The starting design is a 64-residue minibinder that lays its long first helix across a largely hydrophobic surface of a Brevibacillus phosphotransferase.

Target: MEYKADLASLEKWELRHGGKNDQKYATIAEYLPFFKQAGLTAKEHLKSSLYFSKWKKEPLTNHFLCHGDFNNGNLLVSNQRIAIIDWDDVRYDFPSKDIARVLSLAMRRNEQWNEELFAHILRGYLQENPLSIEQLHLLFVDLAFPHIIERFLRKKLYAQMNLSEIQQFCNREALKTAFMLDEMKAHVH

Starting binder: SEEEEEEEYINFVAYVLLAFEIAVRMLKKYKNNPEKAKKIIVDWTDEDIEKLIEKYGLKEILKN

Predicted structure:
Amino acid sequence: MEYKADLASLEKWELRHGGKNDQKYATIAEYLPFFKQAGLTAKEHLKSSLYFSKWKKEPLTNHFLCHGDFNNGNLLVSNQRIAIIDWDDVRYDFPSKDIARVLSLAMRRNEQWNEELFAHILRGYLQENPLSIEQLHLLFVDLAFPHIIERFLRKKLYAQMNLSEIQQFCNREALKTAFMLDEMKAHVH
Amino acid sequence: SEEEEEEEYINFVAYVLLAFEIAVRMLKKYKNNPEKAKKIIVDWTDEDIEKLIEKYGLKEILKN
């Protein structure tokens, strides 16, 4: 939703860090032109979406109720129990953020983007909350936008990672983004 | 071991998928009463996880 600000955030990080003699920064900087272009493409699709313009004007109760902060720290697993915690960010929104977060969590050890795992996650969501063709297009637009990379840079998550981990993360996100761009274009209506 | 780490990852993914399915159902249930969407604790069995692993073919799709 704040695509302009997030794109500016990527640009600012690139200007500040992209020329530094540091292997972590250099590795990340190699991916930023791709993510910035993907973000611009997603922004154009969002801007031209008549459905999104209509959706924004609808009452919030016509939107989806979302967790808003679904991540590893809010999922506690022990002794045959699962606890989902930290519901302070619950809000009416579009489900793309929750879906993006669970994708990142489920694929955290994958070197490659896993299309079949994505299909299962999406199918599970759609069983509870069917999406129209226009809503699926919006989902793919928002999943193609580099929210995960923007957060990765803003929160400095790379600081706790070695170079190999950074490379794997950026590569997997790039493959996800390429997939979502293709799906977004295939679902233009 | 490498085999134990792989099995732990497969189980972890199964837990994540189960947690997400439950969260989605509860968010849908509480759509008109969002204040009720609070900490959710769900009991599960090894059989529930095994069925989910088989249902999604996780052993096959999580190989690298």

Along this helix, the binder's V16 meets the target's L105 and A106, F20 sits among the target's F70, I99, V102, I121 and Y125, and L27 lies against the target's L65 to H67 and W87. Binder residues 40 to 44 run beside a target strand, hydrogen-bonding to the backbone of I84, I82 and Q80. All structures and changes in binding described here are predictions, not measurements.

Incorporating W44->I is predicted to boost affinity. In the loop after the binder's strand, tryptophan touches the target's Q80, R81 and I82. Isoleucine keeps only the I82 contact and the backbone bond to Q80, but the binder's Y15 and A19 now also reach I82. The smaller side chain may let the helix settle closer. This variant becomes the best design so far.

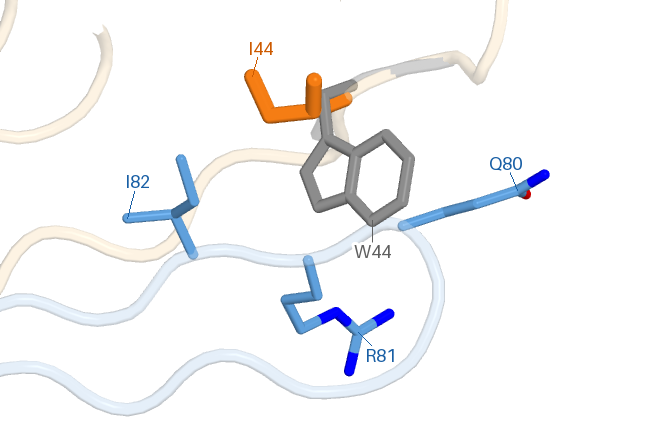
W44->I beside the target's Q80, R81 and I82, with the old side chain gray, the new one orange and target residues blue. Only one of the repeated predictions is pictured each time, with dashes for its possible hydrogen bonds; some don't hold up in repeat predictions, and the text doesn't count them.

Y15->S in the binder is expected to leave affinity for the target about the same. On the first helix, serine still touches the target's V77 but no longer reaches I82, so the aromatic ring appears dispensable. The mutation is not kept.

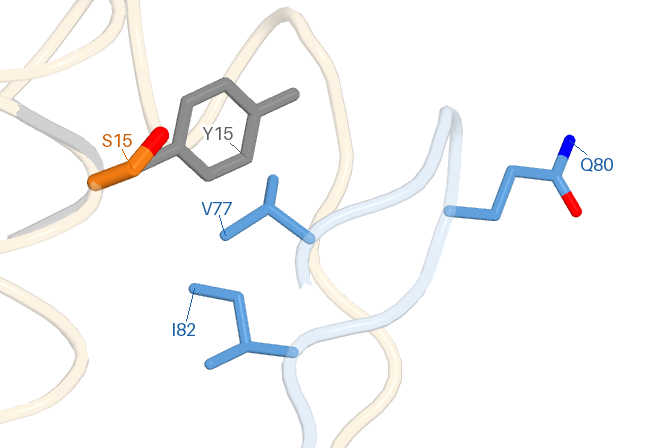
Y15->S near the target's V77, Q80 and I82.

Carrying F12->Y, Y30->H and I44->L, the binder forms a predicted interaction that roughly matches that of the best design so far. Y12 trades the target's L105 for V77 and stays against R108, while position 30 only grazes the target's L65 with either ring. L44 reproduces the contacts of isoleucine, as suits a similar aliphatic side chain. None is retained.

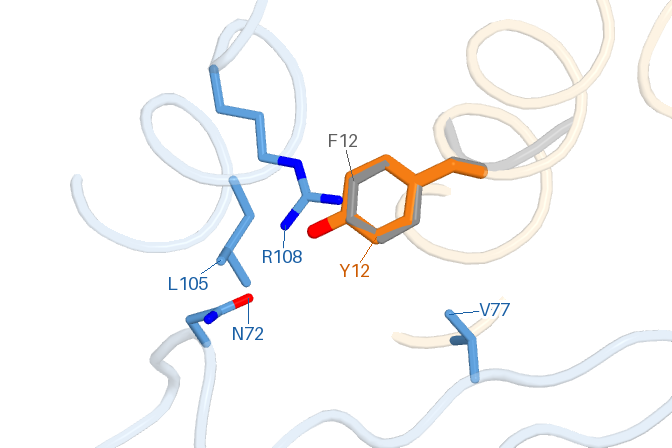
F12->Y with the target's N72, V77, L105 and R108.

With L18->F, I41->K and I44->W on the binder, predicted binding is down. F18 touches the target's I82 as leucine did, and K41 largely withdraws from the target's R81, a like charge. Tryptophan broadens the contacts at position 44, but the binder's Y15 and V16 lose the target's I82 and L75, reversing gains that came with isoleucine. Its bulk is a plausible culprit, though not isolated here, and the set is dropped.

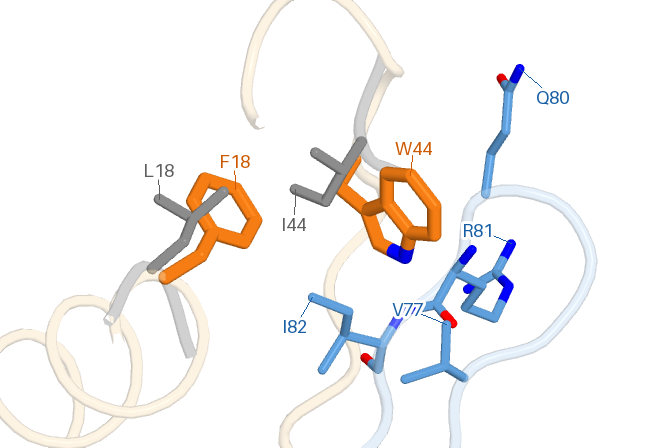
I44->W and L18->F near the target's V77, Q80, R81 and I82.

Computed affinity following I40->V turns out essentially unchanged. The shorter strand residue loses side-chain contact with the target's I84 but keeps the backbone bond to it and still touches W87. The binder's I22 now reaches I84, perhaps compensating. Isoleucine stays.

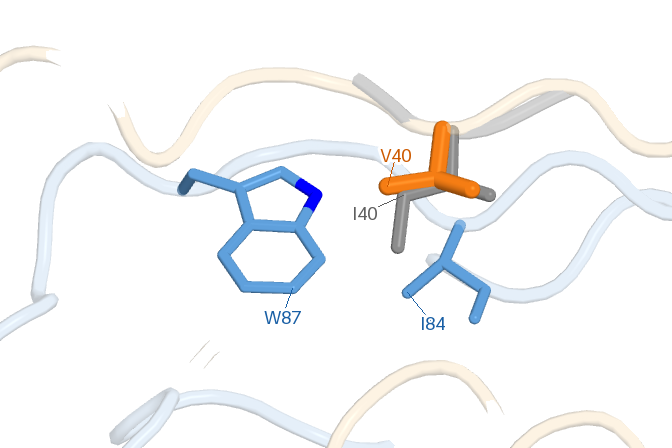
I40->V beside the target's I84 and W87.

Incorporating Y15->G, F20->L and L27->N is predicted to reduce affinity sharply. G15 has no lasting contact, and L20 no longer reaches the target's F70, D98 or I121. N27 hydrogen-bonds to the backbone of the target's L65 but gives up C66, H67, W87 and V90. Hydrophobic surface is lost at each site, and glycine may also destabilize the helix, so the blame cannot be divided. All are discarded.

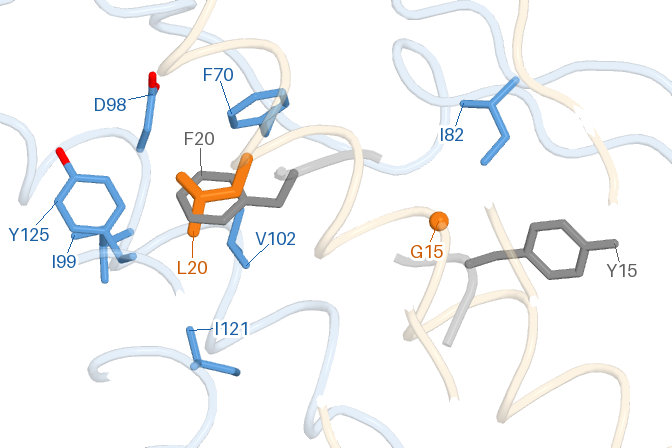
F20->L and Y15->G with the target's F70, I82, D98, I99, V102, I121 and Y125.

L27->F, Y30->F and L58->E in the binder are expected to lower affinity for the target greatly. F27 keeps most of leucine's partners, losing the target's V90, and F30 remains peripheral. On the third helix, E58 loses a faint contact with the target's L117, while the binder's E60 comes near the target's like-charged E116. Repulsion or a poorly fitting ring at 27 may contribute, but the contacts hardly explain so large a fall. The variant is set aside.

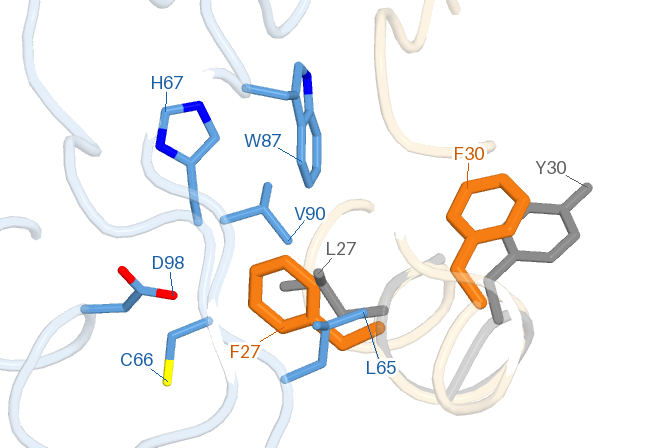
L27->F and Y30->F near the target's L65, C66, H67, W87, V90 and D98.

Carrying E5->K, L17->Q and V42->I, the binder is predicted to interact more weakly than the best design so far. K5 keeps its backbone bond to the target's R109, and I42 adds side-chain contact with the target's I82. Q17 leaves the target's L117 and I121 to hydrogen-bond with the H120 backbone, possibly a poor exchange for hydrophobic burial. None is carried forward.

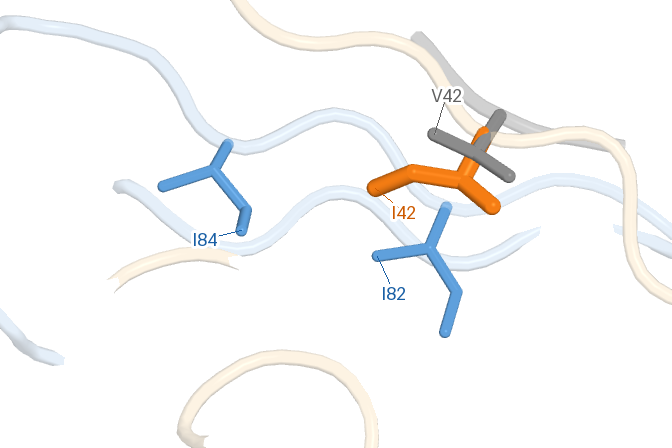
V42->I beside the target's I82 and I84.

With V24->A, L27->M and A37->L on the binder, predicted binding is up. A24 still touches the target's Y125 and E128, and its backbone gains a hydrogen bond to N129. M27 retains the target's L65 to H67 and W87, though not V90, and the loop residue L37 meets W87 as alanine did. Less bulk at 24 and a flexible chain at 27 may seat the helix better, but no mutation can be credited alone. Together they give the new best design so far.

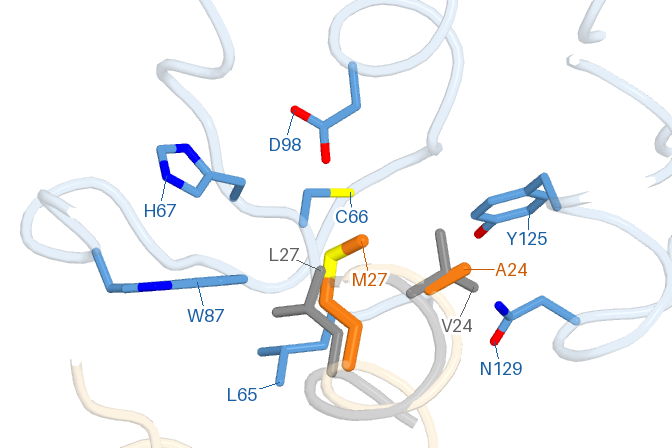
L27->M and V24->A with the target's L65, C66, H67, W87, D98, Y125 and N129.

Modelled affinity following V13->F turns out lower. Valine touches the target's L117, and the ring adds A106 and I121. However, the binder's V16 and L17 lose the target's L75 and L117, and E5 loses its bond to the target's R109. The larger residue seems to displace its neighbours, and valine stays.

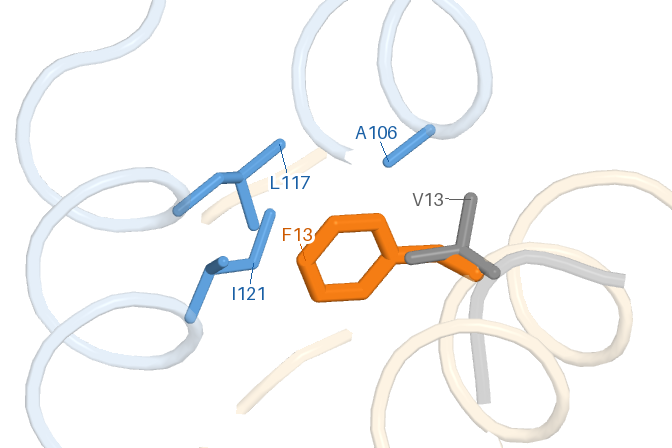
V13->F among the target's A106, L117 and I121.

Incorporating Y15->K is not expected to alter affinity appreciably. Lysine touches the target's V77 and I82 as tyrosine does, presumably through its aliphatic stem, and hydrogen-bonds to the backbone of S78 instead of Q80. The position again looks tolerant, and tyrosine remains.

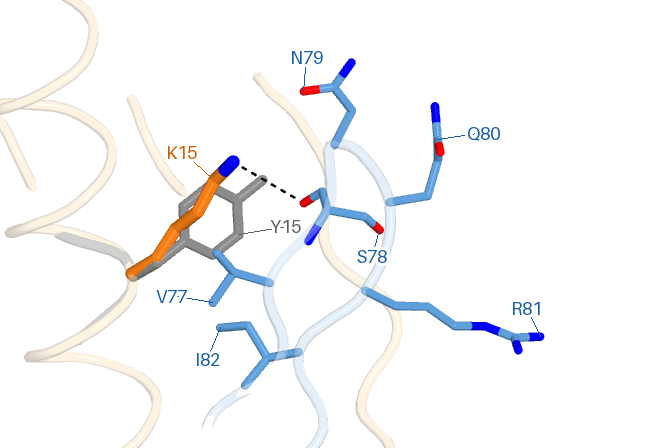
Y15->K beside the target's V77 to I82.

F12->E, F20->L and E21->I in the binder are expected to lower affinity for the target. E12 exchanges contact with the target's V77 and L105 for salt bridges to R108 and R109. L20 loses the target's F70 and I99, while I21 keeps G124 and adds E128. The new charge pairs apparently cannot offset the combined loss of hydrophobic contact, and the variant is dropped.

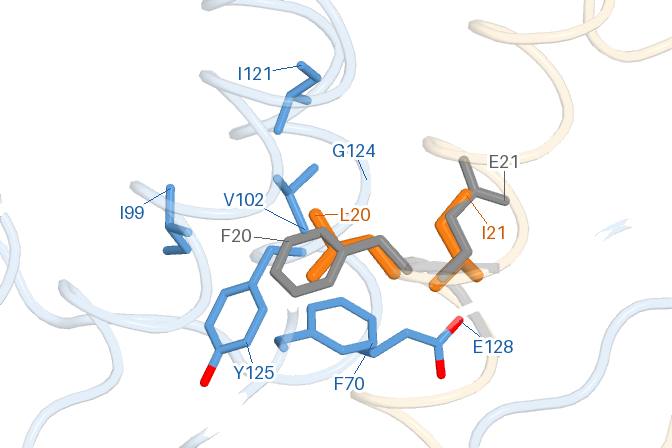
F20->L and E21->I with the target's F70, I99, V102, I121, G124, Y125 and E128.

Carrying I40->V, now alongside A24, M27 and L37, the binder forms a predicted interaction about as strong as that of the best design so far. Both side chains touch the target's W87, and the backbone bond to I84 persists, so the extra methyl group seems to matter little. Isoleucine again stays.

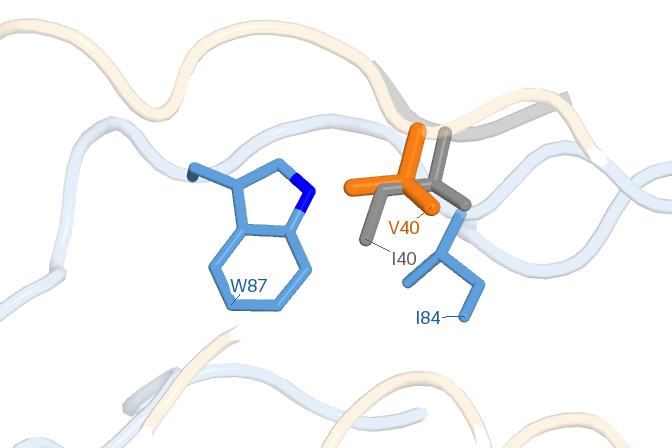
I40->V next to the target's I84 and W87.

With A23->M, I40->V and I44->W on the binder, predicted binding is down. M23 reaches beyond the target's F70 to H67 and D98, and V40 keeps its contacts. W44 spreads over the target's Q80 and R81, while the binder's Y15 again loses the target's I82. Since I40->V alone is neutral, crowding at 23 or 44 is the likelier cause. The set is not kept.

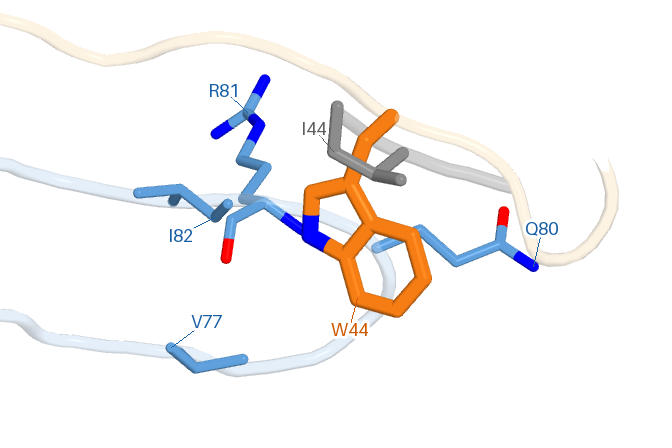
I44->W near the target's V77, Q80, R81 and I82.

Computed affinity following E21->N, V42->Y and I44->H turns out lower. N21 still touches the target's G124, but Y42 loses the backbone bond to the target's I82. H44 hydrogen-bonds to the target's R81, giving up both the I82 contact and the backbone bond to Q80. Disrupted strand pairing is a likely explanation, and these mutations are also dropped.

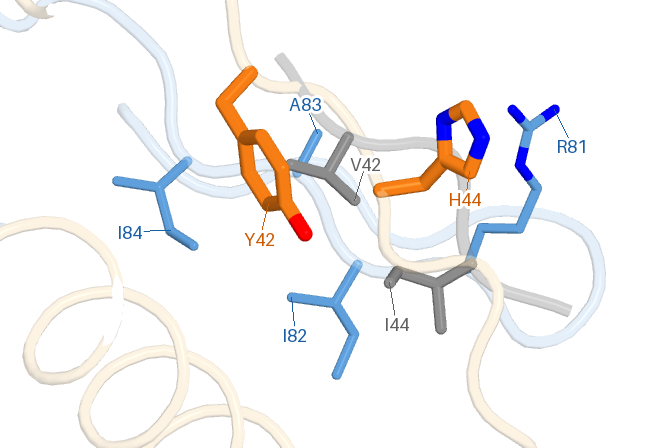
I44->H and V42->Y near the target's R81, I82, A83 and I84, with the old binder laid onto the new pose.

The best design overall carries V24->A, L27->M, A37->L and W44->I. It is predicted to bind better than the starting design, with a confidently modelled interface.

Final binder: SEEEEEEEYINFVAYVLLAFEIAARMMKKYKNNPEKLKKIIVDITDEDIEKLIEKYGLKEILKN

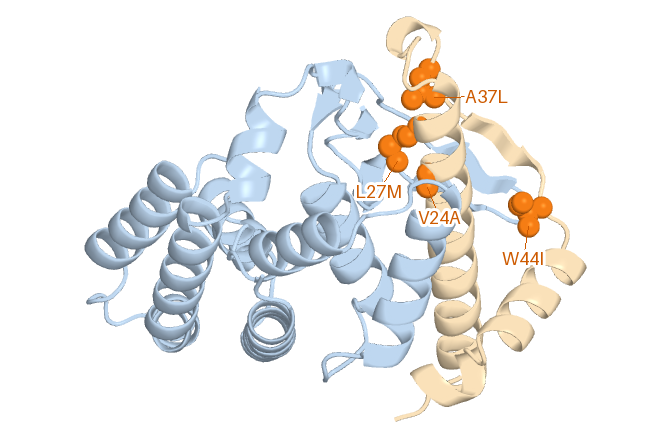
The final complex, with the target pale blue, the binder pale orange and side chains that differ from the start as orange spheres.

For this target, the predictions favor a closely fitted hydrophobic helix beside an intact strand pairing. On the binder's helix, that means phenylalanine at 20 between the target's F70 and Y125, leucine at 17 against L117 and I121, and a small residue such as valine at 13. Alanine at 24, methionine at 27 and leucine at 37 are favored as a set. The binder's 40, 42 and 44 should keep their backbone bonds to the target's I84, I82 and Q80, with isoleucine preferred to tryptophan at 44. There is latitude at 15, which accepts serine or lysine, and at 40, which accepts valine.

The predictions disfavor large rings at 13 and 44, even when they touch more of the target. Evidence from combined mutations also argues, less directly, against shrinking 20, placing tyrosine at 42, or trading hydrophobic contact at 12, 17 or 27 for polar bonds.